Client: The target is a DUF4268 domain-containing protein: MDGLDDRLDSRQRAALDAIAESLRRDRMYSYLTLDQENRWIVACDAEEGHIDVRIGADGFDLDAWATSPGLFWDEEDERHRIAKERLARISLPAIARGFLLPNQEIWWDESDHGVGARVRHQLPFSTQEQLSQFALTYLAELNDLIAFVETKLVE

The starting minibinder is: MEKFADFERKLRKGNSAPLEPLLRLLHRVVAGNYDRAELFEELSETYSELMKTADAKMKKKIKALKFAIKRELNQ

Computed backbone of the complex, before any changes:
């Protein structure tokens, strides 16, 4: 029992190292970390957003997300800015309805004062050498979604 | 055009002249008046050209419009 579990953990760790290597590109920083369930994953940070890659039973589980900071930063009156943020927070679910795919989410990001979006994909293990291309494609699509939602939020 | 009327109104605030080529593409997709391969090629070329000179605010409008066109194509 212990030996089989240890070897499986070691093999998963080596597989994670290989995934991290496939995600290392200019302007992409990949590293091993723990998720909320204390499982080892590959995290990747890029200018366009963030990616987590987990090893699933039949392939990679890829979780990409991005935020767009300061939607109302050009508003000079602080009270007016706060009111706009409050309205956006309330309006966001209705504005997004009908435009989200089942594997997508959006939220109002309190830290960045803007729209956040996330997408989840499962990819076959055979795609390992193309993970960076998939990740950047998903992040670009998320940033387009964020821009669309921001346009609908603004008067 | 009703589906995107509010969205277009918001895009047109301020200088919207650069967006007209993409707005025409959106209208063609909504109307069903397009060849899919030609539309994708035109979208890609138009997007690339507009992004070369767009400021940050205009870039967001271009991206929003690209999203709308692509989502409509996948309906």

Consultant: All structures and outcomes here are computed predictions, not laboratory measurements.

Client: Binder R24, in helix 2, makes no steady target contact. Is the predicted effect of R24A on affinity positive, negative, or null?

Consultant: Essentially null, so the parent sequence stays. Alanine makes no lasting contact either, which suggests this position lies outside the interface.

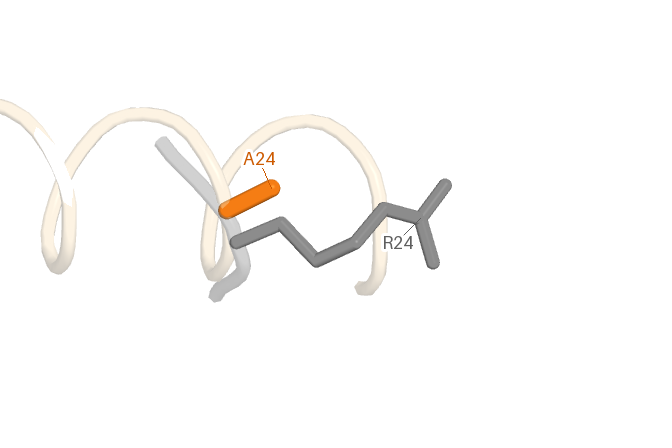
R24A, with the old side chain gray and the new one orange; target residues, blue in close-ups, are too distant to appear. Throughout, dashed lines are the polar contacts of just the one model drawn; the description keeps to bonds found in a majority of the models.

Client: F67, in helix 4, packs against target D144, L145 and F148. Is F67D predicted to improve recognition?

Consultant: No, it worsens sharply, and no reliable complex emerges. A short, charged aspartate probably cannot cover this largely hydrophobic patch, and may repel target D144.

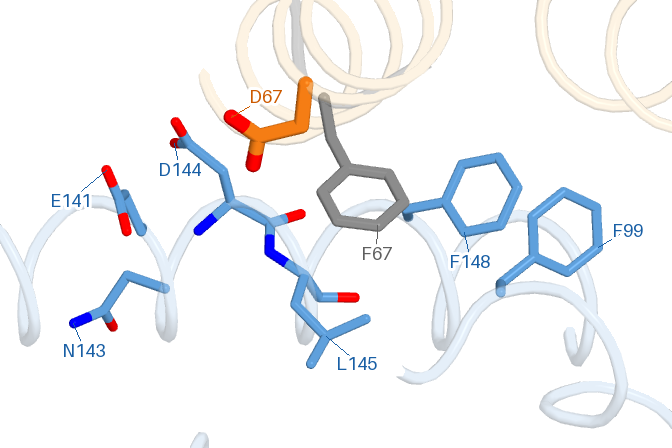
F67D laid onto the parent's pose, with target F99, D144, L145 and F148.

Client: K66, in helix 4, forms a salt bridge with target D144. In predicted binding, is K66R an improvement or a regression?

Consultant: A large improvement, and K66R enters the parent sequence. Arginine makes the same bridge, so the contacts alone don't explain the gain. Its guanidinium group may engage the carboxylate with better geometry.

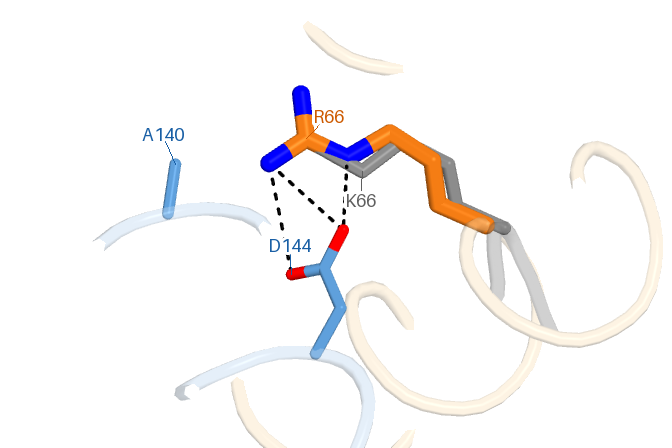
K66R beside target A140 and D144.

Client: F4, in the N-terminal loop, rests against target F148. What's the likely effect of F4Y?

Consultant: A predicted gain in binding, so this mutation is carried forward too. Tyrosine keeps the F148 contact, and binder K60 now touches target A147. Retaining the ring while adding a hydroxyl may subtly adjust how the binder sits.

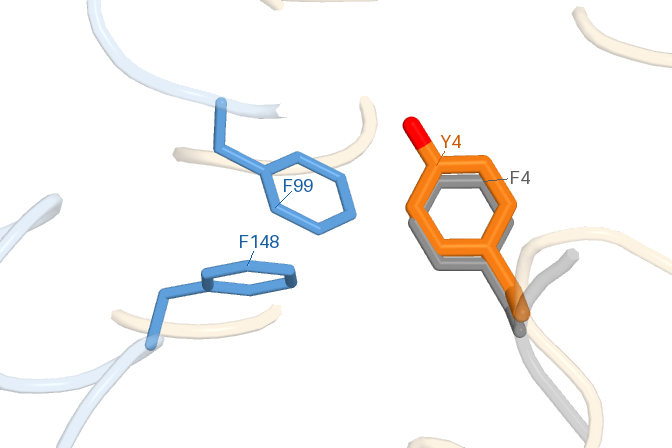
F4Y beside target F99 and F148.

Client: K3, in the same loop, touches target F99. Is K3R positive, negative, or null for modelled affinity?

Consultant: About null, so K3 stays. Arginine still touches F99 and adds a hydrogen bond to the backbone of target G98. That bond may gain little because it replaces bonds to water.

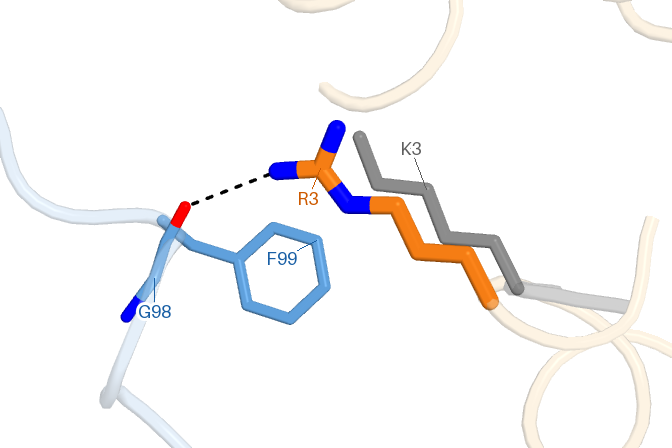
K3R beside target G98 and F99.

Client: K63, in helix 4, lies against target D144. Does K63N confer better predicted recognition?

Consultant: No, it is far worse, and the binder cannot be placed with confidence. Asparagine probably lacks the reach and positive charge that suit lysine to this acidic neighbour.

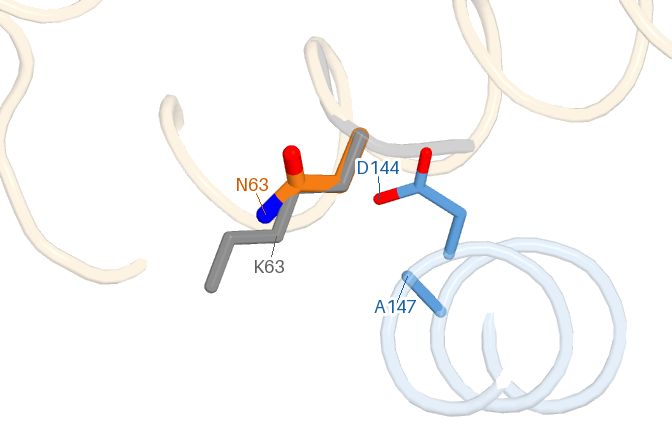
K63N laid onto the parent's pose, with target D144 and A147.

Client: F67 now contacts target F99, D144, L145 and F148. Is the F67Y variant expected to bind better or worse than the parent sequence?

Consultant: Far worse. The binder shifts, and tyrosine lands on target G49 and A66. Binder K10 loses its packing against target K152, as does binder R71 against target L101. The original site may have no room or polar partner for the hydroxyl.

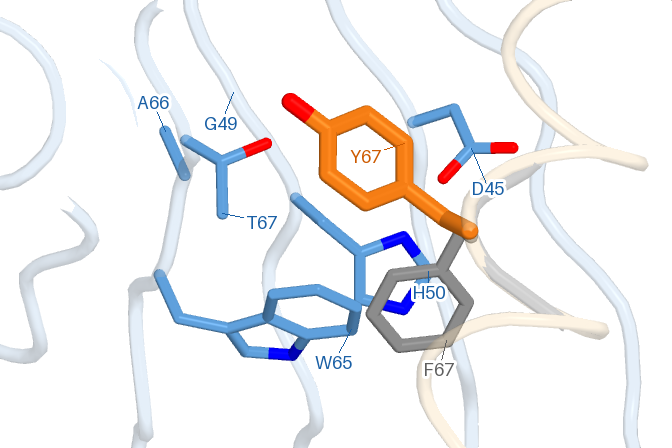
F67Y, with the old binder laid onto the new pose near target G49, H50, W65 and A66.

Client: K10, in helix 1, touches target T151, K152 and V154 and hydrogen-bonds to the K152 backbone. What is K10W likely to do?

Consultant: A large loss in binding is predicted. Tryptophan meets target T151 and E155 in a shifted pose, while binder L11 and K13 lose their respective contacts with those residues. The bulky ring probably cannot fit where the slender lysine does.

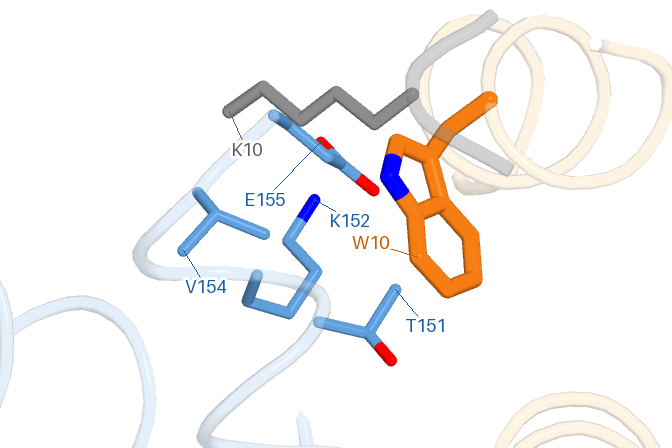
K10W beside target T151, K152, V154 and E155.

Client: F67I replaces the ring lying against target F99, D144, L145 and F148. Is its computed effect on affinity positive, negative, or null?

Consultant: Strongly negative, with no dependable bound arrangement. Hydrophobicity alone seems insufficient, since branched isoleucine cannot reproduce a broad, flat ring.

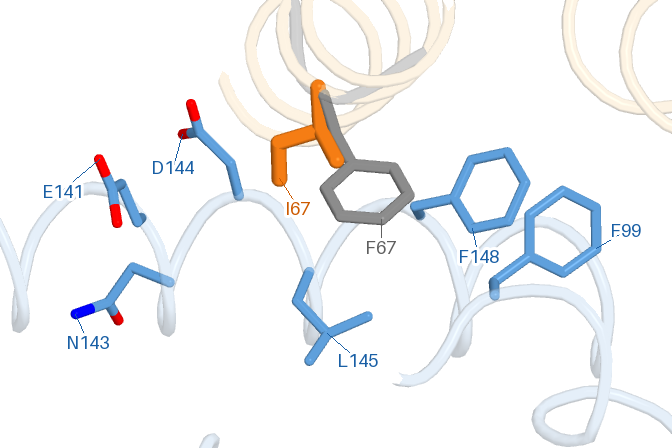
F67I laid onto the parent's pose, with target F99, D144, L145 and F148.

Client: R66 pairs with target D144. Does R66Y improve recognition in the predictions?

Consultant: No, it worsens greatly, and the binder's placement becomes uncertain. Tyrosine cannot form the salt bridge that both lysine and arginine make, so positive charge appears important here.

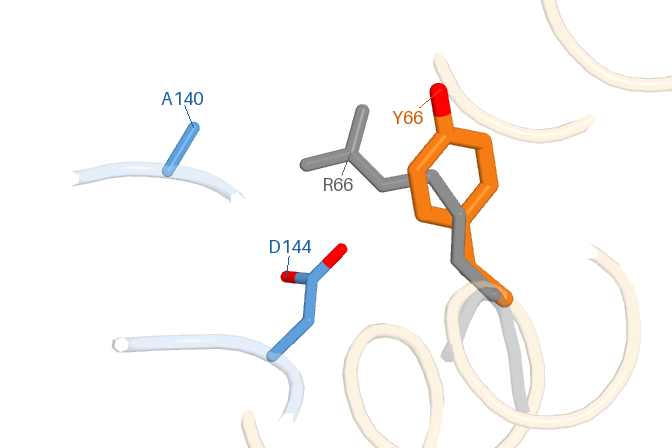
R66Y laid onto the parent's pose, with target A140 and D144.

Client: F7, in helix 1, sits against target F148 and T151. For modelled binding, is F7M an improvement or a regression?

Consultant: A large regression. Methionine keeps only F148. Binder K10 stops packing against target T151 and K152, and binder K60 leaves target A147. The rigid ring may brace these surrounding contacts better than a flexible chain can.

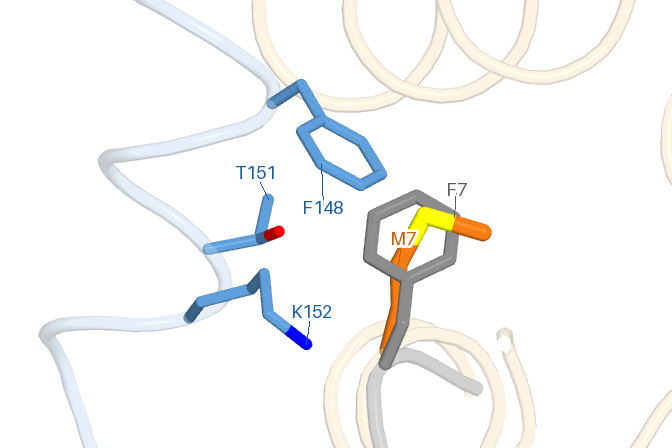
F7M beside target F148, T151 and K152.

Client: Back to K10, which lies along target T151, K152 and V154 and bonds to the K152 backbone. What's the likely effect of K10R?

Consultant: A large predicted loss in binding. Arginine still touches T151 and K152, but its hydrogen bond moves to the V154 backbone. Binder D6 gains a salt bridge to target K152, binder F7 and K63 gain contacts with target K152 and N143 respectively, and binder F67 loses target F99. These mixed changes don't readily explain the loss, though lysine's shape may matter as well as its charge.

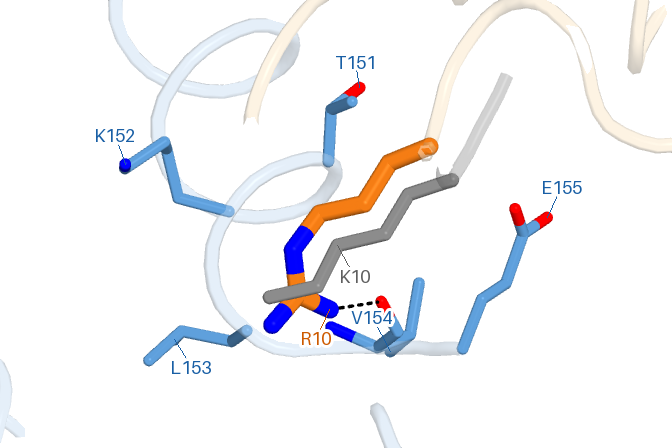
K10R beside target T151, K152, V154 and E155.

Client: F67V puts valine where the ring meets target F99, D144, L145 and F148. Is that positive, negative, or null for expected affinity?

Consultant: Strongly negative, and no convincing pose is found. Valine is probably too small to span the patch.

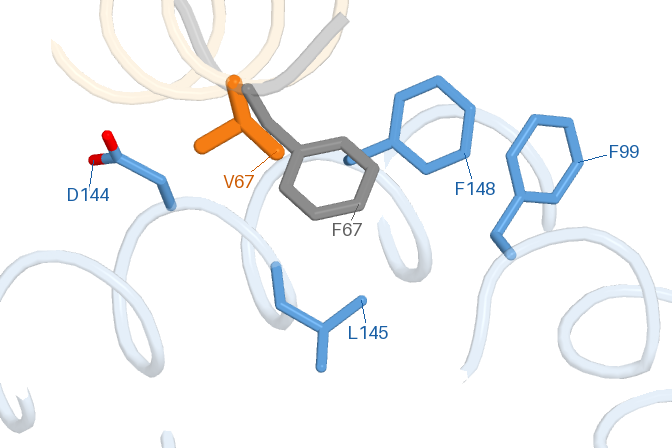
F67V laid onto the parent's pose, with target F99, D144, L145 and F148.

Client: K3 leans on target F99. Is K3L expected to improve recognition?

Consultant: No, recognition worsens. Leucine finds no stable contact, and binder K60 loses target A147. Lysine and arginine both reach F99, so a long, flexible, positive side chain seems to suit this position.

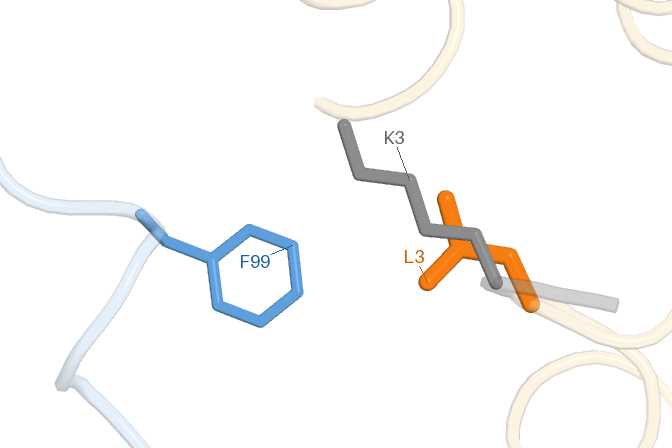
K3L beside target F99.

Client: A64, in helix 4, nestles against target A147 and F148. Is A64I an improvement or a regression in computed binding?

Consultant: A severe regression, leaving no trustworthy pose. The binder and target helices probably approach too closely here to admit isoleucine.

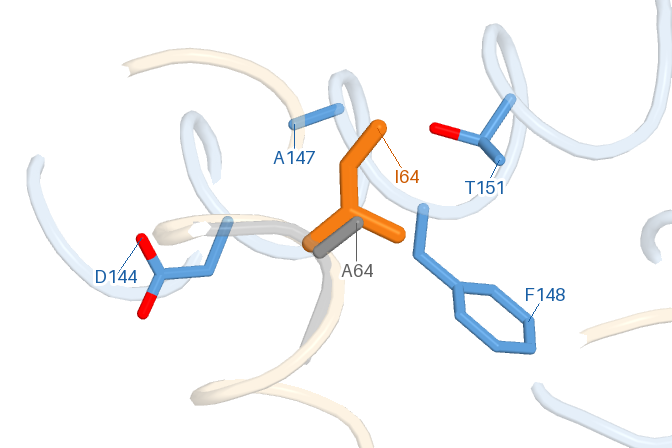
A64I laid onto the parent's pose, with target D144, A147, F148 and T151.

Client: A68, one turn along, also touches target F148. What should we expect from A68I?

Consultant: A predicted loss in binding. Isoleucine reaches both target F99 and F148, but binder Y4 loses its F148 contact. The extra bulk may crowd the tyrosine out.

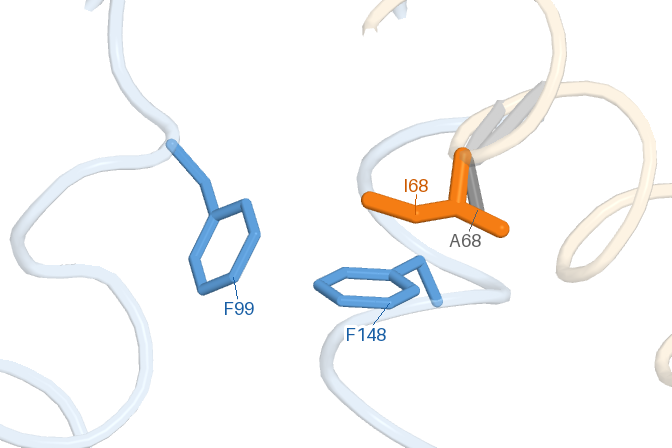
A68I beside target F99 and F148.

Client: R71, in helix 4, hydrogen-bonds to the backbone of target F99 and touches target L101. Is the predicted effect of R71F on affinity positive, negative, or null?

Consultant: Positive, and R71F joins the parent sequence. Phenylalanine gives up both interactions and packs against F99 instead. Contact between aromatic rings plausibly outweighs a hydrogen bond that competes with water.

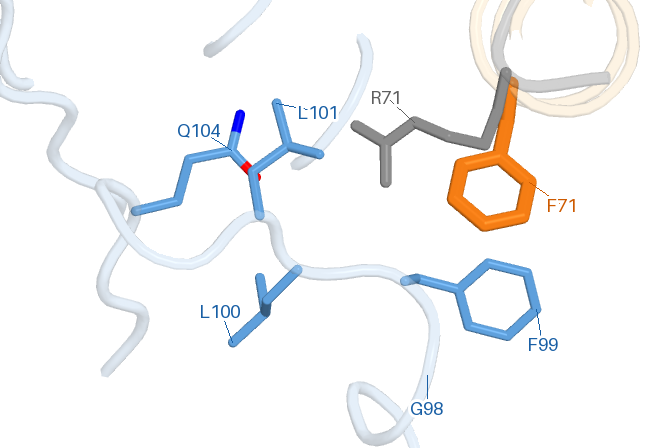
R71F beside target G98, F99, L100, L101 and Q104.

Client: Which variant ranks best overall?

Consultant: F4Y/K66R/R71F, which has a confidently modelled interface and is predicted to bind far better than the start: MEKYADFERKLRKGNSAPLEPLLRLLHRVVAGNYDRAELFEELSETYSELMKTADAKMKKKIKALRFAIKFELNQ

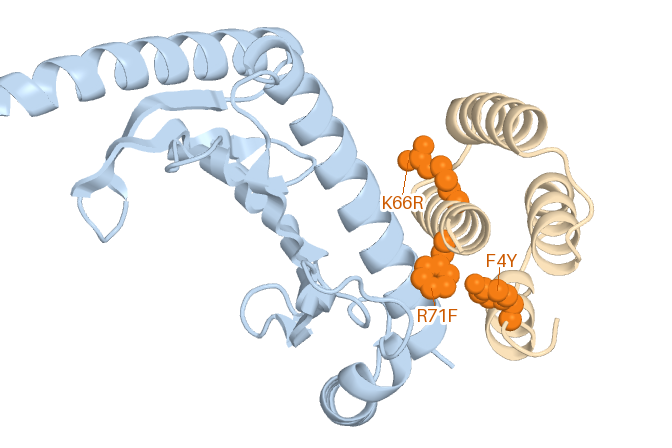
The final complex, with the target pale blue, the binder pale orange and the F4Y/K66R/R71F side chains as orange spheres.

Client: What does this target want from a binder?

Consultant: The predictions favor aromatic rings around target F99 and F148, supplied by binder Y4, F7, F67 and F71. At position 67, phenylalanine does far better than aspartate, isoleucine, valine or even tyrosine, and at 7 it does far better than methionine. Among these rings, binder positions 64 and 68 favor small alanine over isoleucine, especially at 64.

They also favor long, positive side chains by the target's acidic residues: binder R66 and K63 at target D144, and binder K60 at target E150, though K60 itself is not varied. Avoid tyrosine at 66 and asparagine at 63, both of which remove the charge. Against the target's C-terminal end, keep lysine at binder position 10, where both tryptophan and arginine fare badly. Binder position 3 is more tolerant, accepting lysine or arginine, but leucine there is predicted to weaken binding.